Student: The target is replication factor A protein 3 from Platyhelminthes.

Its sequence is: MDRTIGARFRVTGAMLPNLVGRDVCVVGTVLNVASTGQRVRLRCVDGREIECNLQSQLQTSPENCVAELQGRVRNPQGTELDVTAEPILFSKEASEKFDADLYAQAVQLTAQFDRFYLQPMET

The starting nanobody is: QVQLQESGGGLVQAGGSLRLSCAASGSSFIFDVMGWYRQAPGKEREFVAAIDDDGITNYRDSVKGRFTISRDNAKNTVYLQMNSLKPEDTAVYYCAAVRTGEIGISAYWGQGTQVTVSS

Predicted starting complex, target first:
């Protein structure tokens, strides 16, 4: 199973404009949920805010919870993510212990190695 | 629970060498990436070097050829051999370790060790 395509490509919000059309994994704090329940505004670990389009309505209002979202970067500005997997919502306890700055630095550290990146799609 | 402990810092004259060590305790696993950052007074913390669990390394350009990172997975320890030290290498050096998992990513930092290079 390992060594297959589909390893999670963890990124910060600032990385997203370079990744349009790519599948990524973002973590951040849910700021609000649209009235339809299928659009979430997320504050990424580096403070950048993005809009995330979900495939299904969230079961609860997870405002202020940390969420991990896997999806495809929709636009060149890197401000919209089309979520392609079921969101992972942190518990209240896990959200309170989550250190966004530490996570962002972990992502930056792993981003220095090619094996943690998916290969770019050649245009 | 997981703790990183740096050692090996100190005062050294320009051109000298130091070897930093960082041992992890409280962990039953090896880390996917271990590395070093440094922070000089009045400056932001900056990347120095990192090594993944396959032994692939990456370095800040200003230390390439002078610093060598290595790890011993059996001891859960990362090392930084620093040669040809310059006054601009003066900083607190912090060990970092990252574990990726099915549910998330965990990052750990040490408390730092001071390196001072006198001219």
């Amino acid at each position: 199973m390992d060594r297959t395509i589909g390893a999670r490509f963890r990124v910060t919000g600032a990385m997203l404009p370079n990744l349009v059309g790519r599948d990524v994994c973002v973590v951040g704090t849910v700021l609000n949920v649209a009235s339809t329940g299928q659009r979430v505004r997320l504050r990424c670990v580096d403070g950048r805010e993005i809009e995330c389009n979900l495939q299904s309505q969230l079961q609860t209002s997870p405002e202020n919870c940390v969420a991990e979202l896997q999806g495809r970067v929709r636009n060149p500005q890197g401000t919209e993510l089309d979520v392609t997997a079921e969101p992972i919502l942190f518990s209240k306890e896990a959200s309170e212990k989550f250190d966004a700055d530490l996570y962002a630095q972990a992502v930056q550290l792993t981003a220095q190695f090619d094996r943690f990146y998916l290969q770019p799609m050649e245009t | 629970q997981v703790q990183l402990q740096e050692s090996g810092g100190g005062l050294v004259q320009a051109g000298g060498s130091l070897r930093l060590s960082c041992a992890a305790s409280g962990s039953s696993f090896i880390f996917d990436v271990m590395g070093w950052y440094r922070q000089a007074p009045g400056k932001e913390r900056e990347f120095v070097a990192a090594i993944d669990d396959d032994g692939i390394t990456n370095y800040r350009d200003s230390v390439k050829g002078r610093f060598t990172i290595s790890r011993d997975n059996a001891k859960n320890t990362v090392y930084l051999q620093m040669n040809s030290l310059k006054p601009e290498d003066t900083a607190v050096y912090y060990c970092a370790a990252v574990r990726t998992g099915e549910i998330g990513i965990s990052a750990y930092w040490g408390q730092g060790t001071q390196v001072t290079v006198s001219s």

Every structure here, and every verdict on binding, comes from prediction rather than measurement.

What does A50→M do in the binder's CDR2, numbering sequentially along the chain?

Tutor: Predicted binding is weaker. A50 rests against F113 in a helical part of the target, and with methionine the calculation finds no reliable placement for the binder. There may be room only for a small side chain. The starting design remains the reference, meaning the best so far, on which each replacement is made.

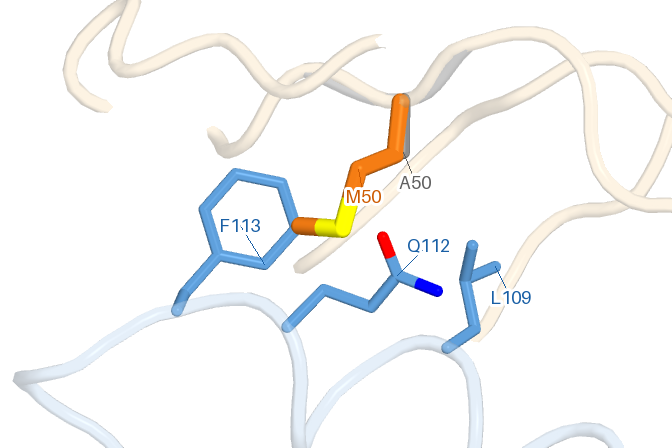
A50→M laid onto the reference pose, with the old side chain gray, the new one orange, and target L109, Q112 and F113 blue. These views use one predicted model apiece and draw its polar contacts as dashes; the text follows the consensus of the predictions, so the two can differ.

Student: What about D32→T in CDR1?

Tutor: The prediction is essentially unchanged. D32 only grazes target F116, whereas threonine, with its methyl group, settles against it. That closer contact brings no clear benefit, so D32 stays.

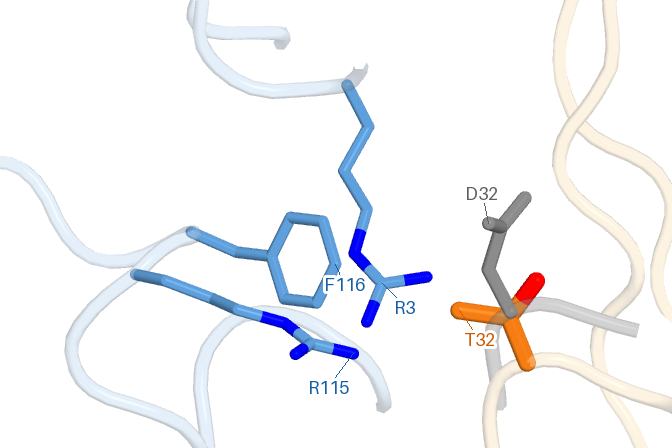
D32→T with target R3, R115 and F116.

Student: How does A50→Y fare?

Tutor: It is disfavored by the calculation. An aromatic ring could in principle stack on target F113, but alanine's contact gives way to a complex too uncertain to interpret. Since methionine and tyrosine are both much larger than alanine, crowding is a reasonable inference. A50 is retained.

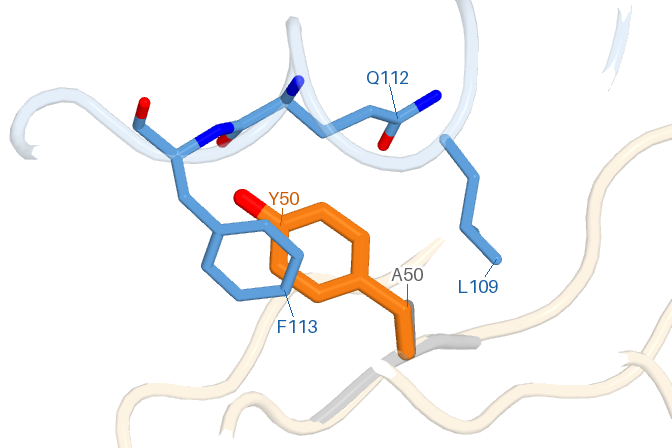
A50→Y laid onto the reference pose, with target L109, Q112 and F113.

Student: And D32→I?

Tutor: The predicted effect is neutral. Isoleucine turns the glancing contact with target F116 into a fuller one, and the binder shifts. Its I103, I105 and A107 pick up target F98, V107 and Q105 respectively, while its E102 backbone loses a hydrogen bond to target R8. These changes may offset one another, and the reference stands.

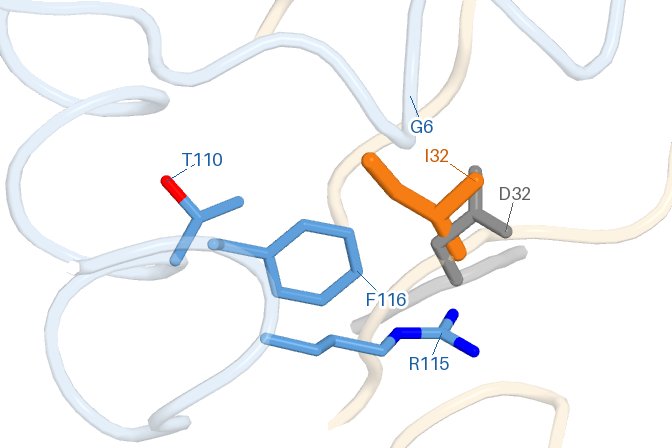
D32→I with target G6, T110, R115 and F116.

Student: What happens with T57→W in CDR2?

Tutor: Predicted binding stays about level. Threonine merely brushes target F113, and the much larger tryptophan does no more. The position probably directs its side chain away from useful contact, so the extra surface goes unused. T57 stays.

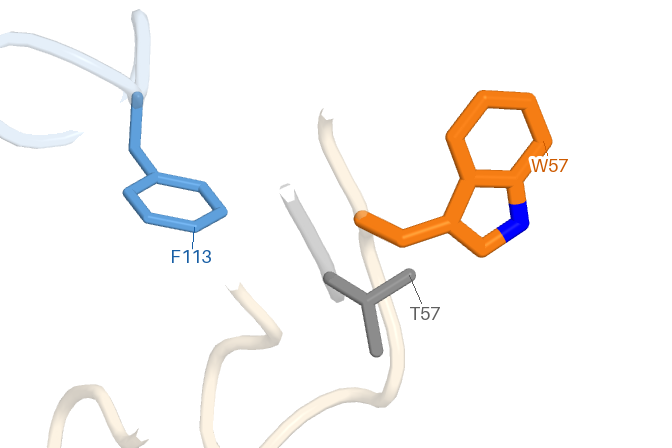
T57→W with target F113.

Student: What does A107→L do in CDR3?

Tutor: It gives a predicted gain. Alanine reaches only target L102, while leucine also lies against Q105 and A106 on the next turn of the helix. The longer nonpolar side chain seems to cover surface that alanine leaves open. Hydrogen bonds from binder N58 to the target Q112 backbone and from the binder E102 backbone to target R8 disappear, yet this design becomes the reference.

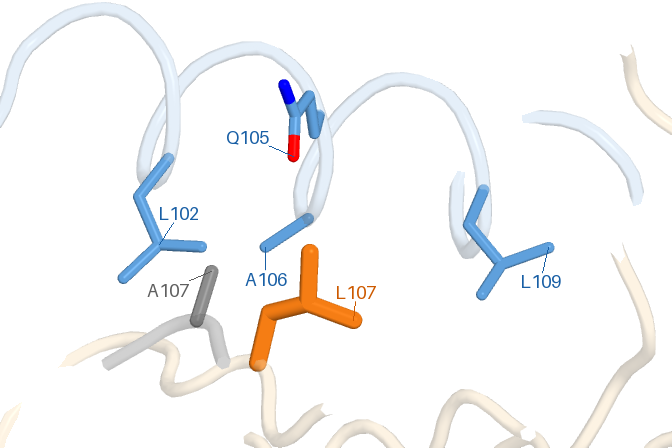
A107→L with target L102, Q105, A106 and L109.

Student: How about I105→D in the same loop?

Tutor: The result is a large predicted loss. I105 nestles among target R10, Y103, A106, V107 and T110. Aspartate forms a salt bridge with R10 but gives up that packing. A charge pair apparently cannot repay the lost nonpolar contact and the cost of drawing a carboxylate out of water. I105 is kept.

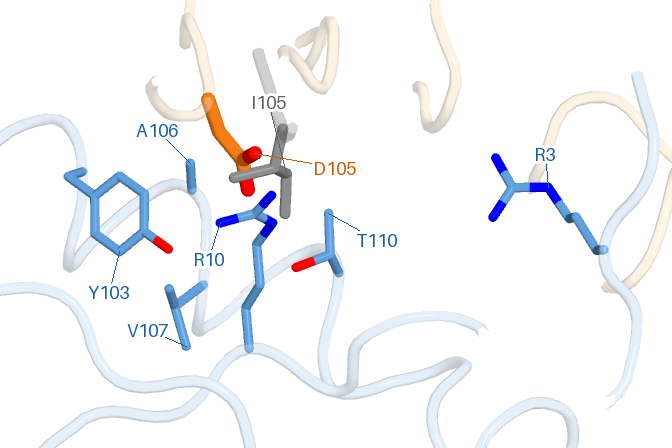
I105→D with target R10, Y103, A106, V107 and T110.

Student: And T100→E, also in CDR3?

Tutor: Predicted binding is stronger. Threonine hardly meets target T110, whereas the longer, negatively charged glutamate makes a salt bridge with R10 in a target loop. Binder I103 also gains contact with target I88 and F90, and the binder G104 backbone hydrogen-bonds to R10, though binder V33 leaves T110. The charge pair probably helps here because little packing is sacrificed for it. E100 joins L107 in the reference.

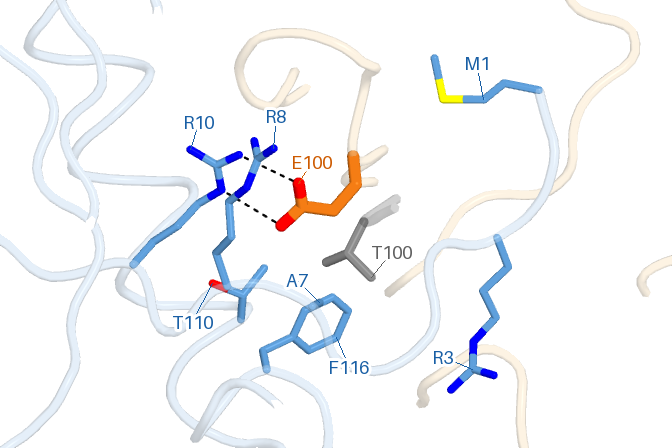
T100→E with target residues including R8, R10, T110 and F116.

Student: What follows from E100→L?

Tutor: It is predicted to impair binding. Leucine leans on target T110 and F116 but cannot form the salt bridge to R10. Meanwhile, the hydrogen bond from binder N58 moves from the side chain of target Q112 to its backbone. Matching the arginine's charge appears to be worth more at position 100 than nonpolar contact, so E100 stays.

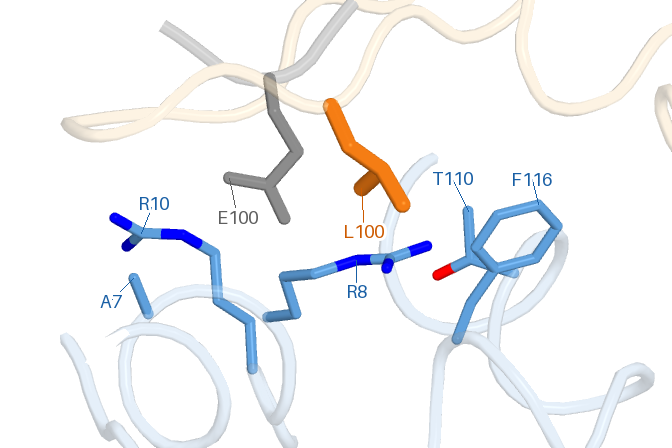
E100→L with target A7, R8, R10, T110 and F116.

Student: What about I105→L?

Tutor: The calculation has no real preference. Leucine keeps isoleucine's contacts with target R10, Y103 and A106 and adds V107 and T110, which I105 no longer reaches in the current reference. Binder V33 regains T110, while the binder G104 backbone loses its bond to R10. A similarly sized aliphatic side chain seems to serve equally well, and I105 remains.

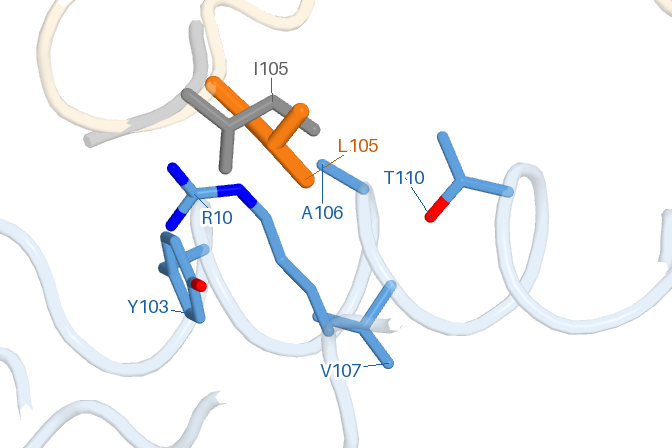
I105→L with target R10, Y103, A106, V107 and T110.

Student: How does D52→R in CDR2 turn out?

Tutor: The predicted effect is negative. Both side chains lie against target F113, but reversing the charge removes the salt bridge to target R115. Binder D53 loses its own bridge to R115 too, and binder D32 parts from target F116. Repulsion between the arginines may unsettle the neighboring contacts. The reference keeps D52.

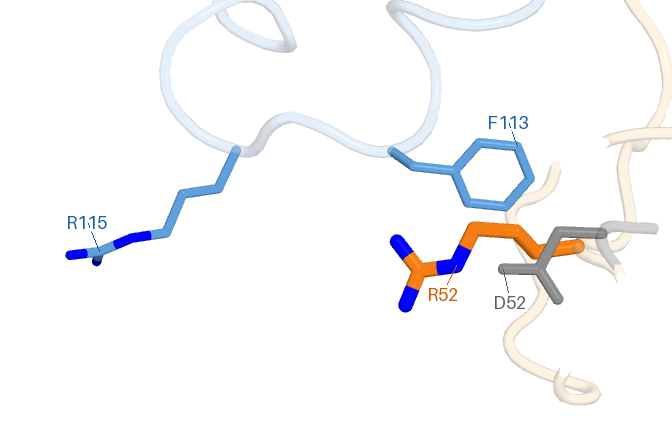
D52→R with target F113 and R115.

Student: And next door, D53→E?

Tutor: It makes little predicted difference. Glutamate preserves the salt bridge to target R115, and its longer chain also rests against that residue. Either acid seems able to supply the charge, so the replacement is not carried forward.

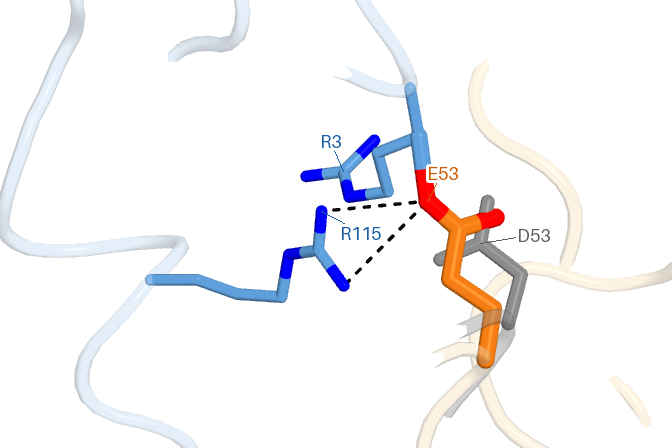
D53→E with target R3 and R115.

Student: What does G101→P do in CDR3?

Tutor: Predicted binding is about the same. Neither residue holds a consistent contact with the target. Elsewhere, binder V33 gains target T110, while binder D32, D52 and I103 lose their links to target F116, R115 and I88 respectively. The loop apparently tolerates the stiffer proline, though the contacts don't explain why those losses cost so little. G101 stays.

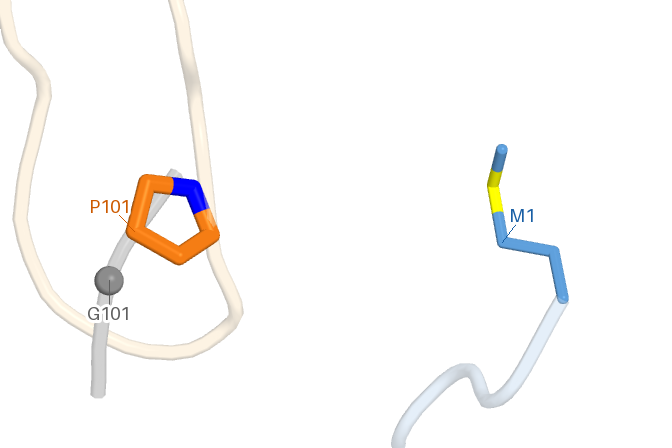
G101→P with target M1.

Student: What is the outcome of I105→H?

Tutor: This design shows a predicted loss. Isoleucine's packing against target R10, Y103 and A106 vanishes, and histidine finds no lasting contact in return. The binder G104 backbone loses hydrogen bonds to target R10 and E68, and binder I103 leaves target I88, although binder V33 gains target T110. A flat, polar ring seems a poor match for a patch that accepts isoleucine or leucine. The reference is unchanged.

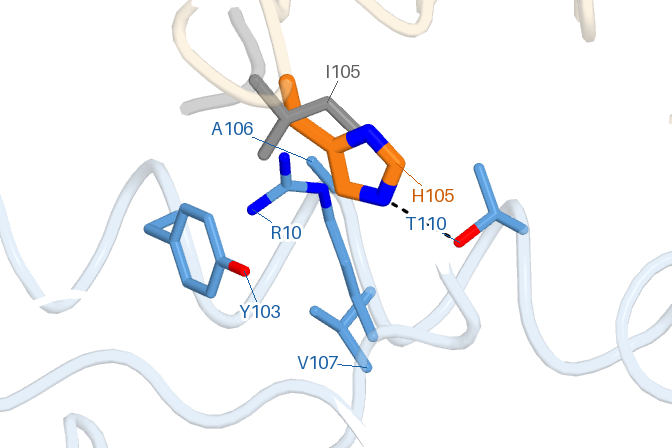
I105→H with target R10, Y103, A106, V107 and T110.

Student: How about N58→P in CDR2?

Tutor: It is favored by the calculation. Asparagine hydrogen-bonds to target Q112, whereas proline's ring sits against Q112, F113 and F116. Binder D52 and D54 gain hydrogen bonds to target Y117, and binder F47 meets target L109. In exchange, binder D52 and D53 lose their salt bridges to target R115, and binder D32 loses F116. A compact nonpolar ring plausibly suits these aromatic residues, and its rigidity may also reposition the loop. P58 enters the reference.

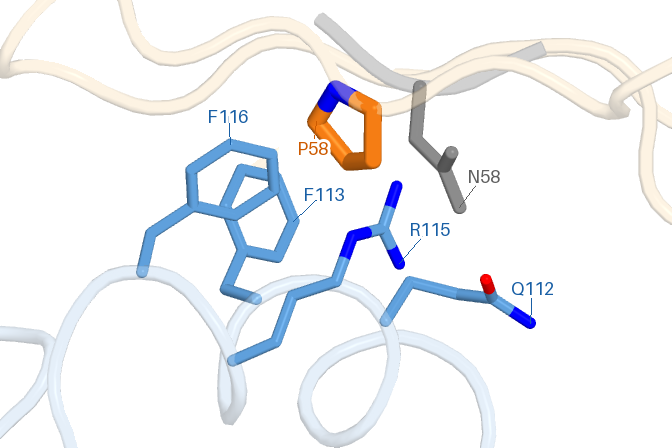
N58→P with target Q112, F113, R115 and F116.

Student: What happens with I103→D in CDR3?

Tutor: It is predicted to improve binding. Isoleucine touches target F90, while aspartate has no persistent partner, so the local contacts don't explain the result. The additions lie elsewhere: binder D32 settles against target M1, and binder D52 and D53 hydrogen-bond to the M1 backbone. The benefit may be indirect, though chain ends are often mobile and such contacts deserve caution. D103 is carried forward.

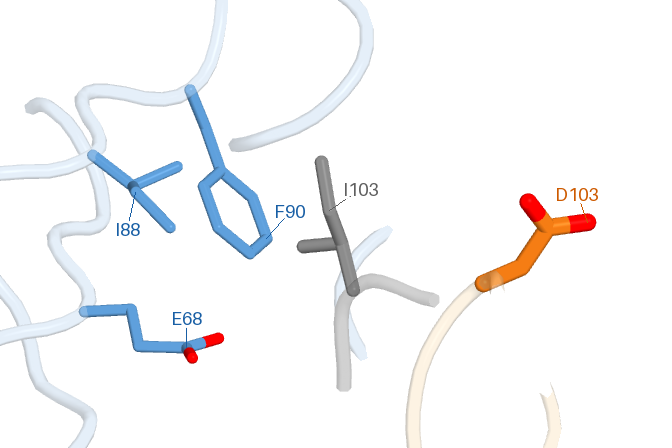
I103→D with target E68, I88 and F90.

Student: And P58→G?

Tutor: Predicted binding is far weaker. Where proline fits against target Q112, F113 and F116, glycine only skims Q112 and F113. Binder D32 also loses target M1, and binder D52 loses its hydrogen bonds to the M1 backbone and target Y117. Glycine both removes the ring and frees the backbone, and either could contribute. P58 stays.

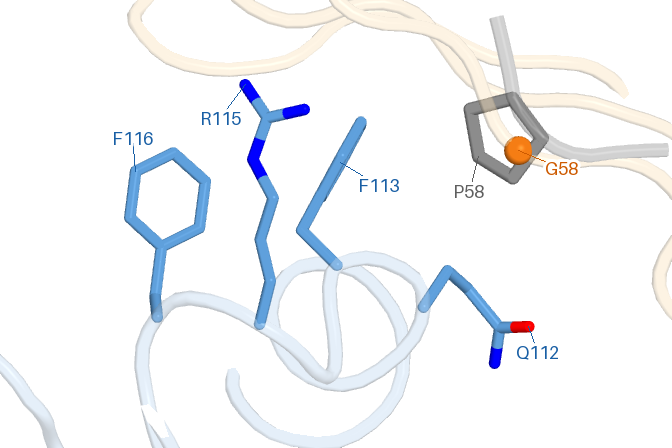
P58→G with target Q112, F113, R115 and F116.

Student: Which design is best overall?

Tutor: The one carrying N58→P/T100→E/I103→D/A107→L. Its predicted binding is far stronger than that of the start, and its interface is modelled with confidence.

Its sequence is: QVQLQESGGGLVQAGGSLRLSCAASGSSFIFDVMGWYRQAPGKEREFVAAIDDDGITPYRDSVKGRFTISRDNAKNTVYLQMNSLKPEDTAVYYCAAVREGEDGISLYWGQGTQVTVSS

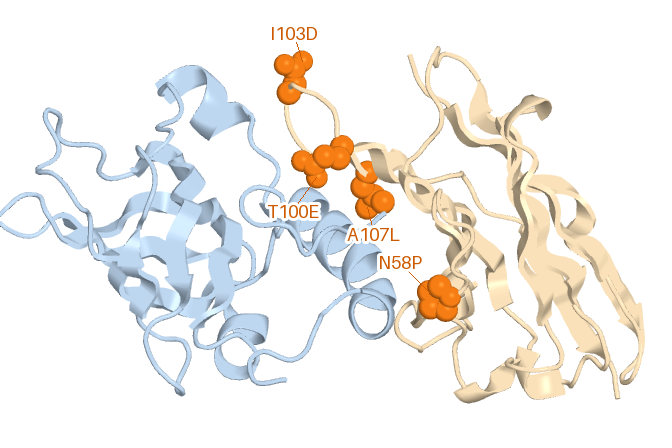
The whole final complex, with the target pale blue, the binder pale orange, and the side chains that differ from the start as orange spheres.

Student: What does this target want from a binder?

Tutor: The predictions favor nonpolar coverage of the target's helical surface from L102 to F116. At one end, that means leucine at binder position 107 against target L102, Q105 and A106, and isoleucine or leucine at binder position 105 against target R10, Y103 and A106. At the other, it means a small residue at binder position 50 beside target F113, and proline at binder position 58 against target Q112, F113 and F116. Between them, binder V33, Y37, F47 and V98 gather around target L109, although no replacement tests their contribution.

Polar groups are favored in particular places. Binder E100 pairs with target R10, and aspartate is preferred to arginine at binder position 52, which in the final model bonds to target M1 and Y117. Aspartate is also favored over isoleucine at binder position 103, with no direct contact to account for it.

The replacements tried at binder positions 32, 53, 57 and 101 make little predicted difference, even when they add contact. What the predictions advise against in the binder is bulk at 50, aspartate or histidine at 105, a positive charge at 52, trading the acid at 100 for leucine, and glycine at 58.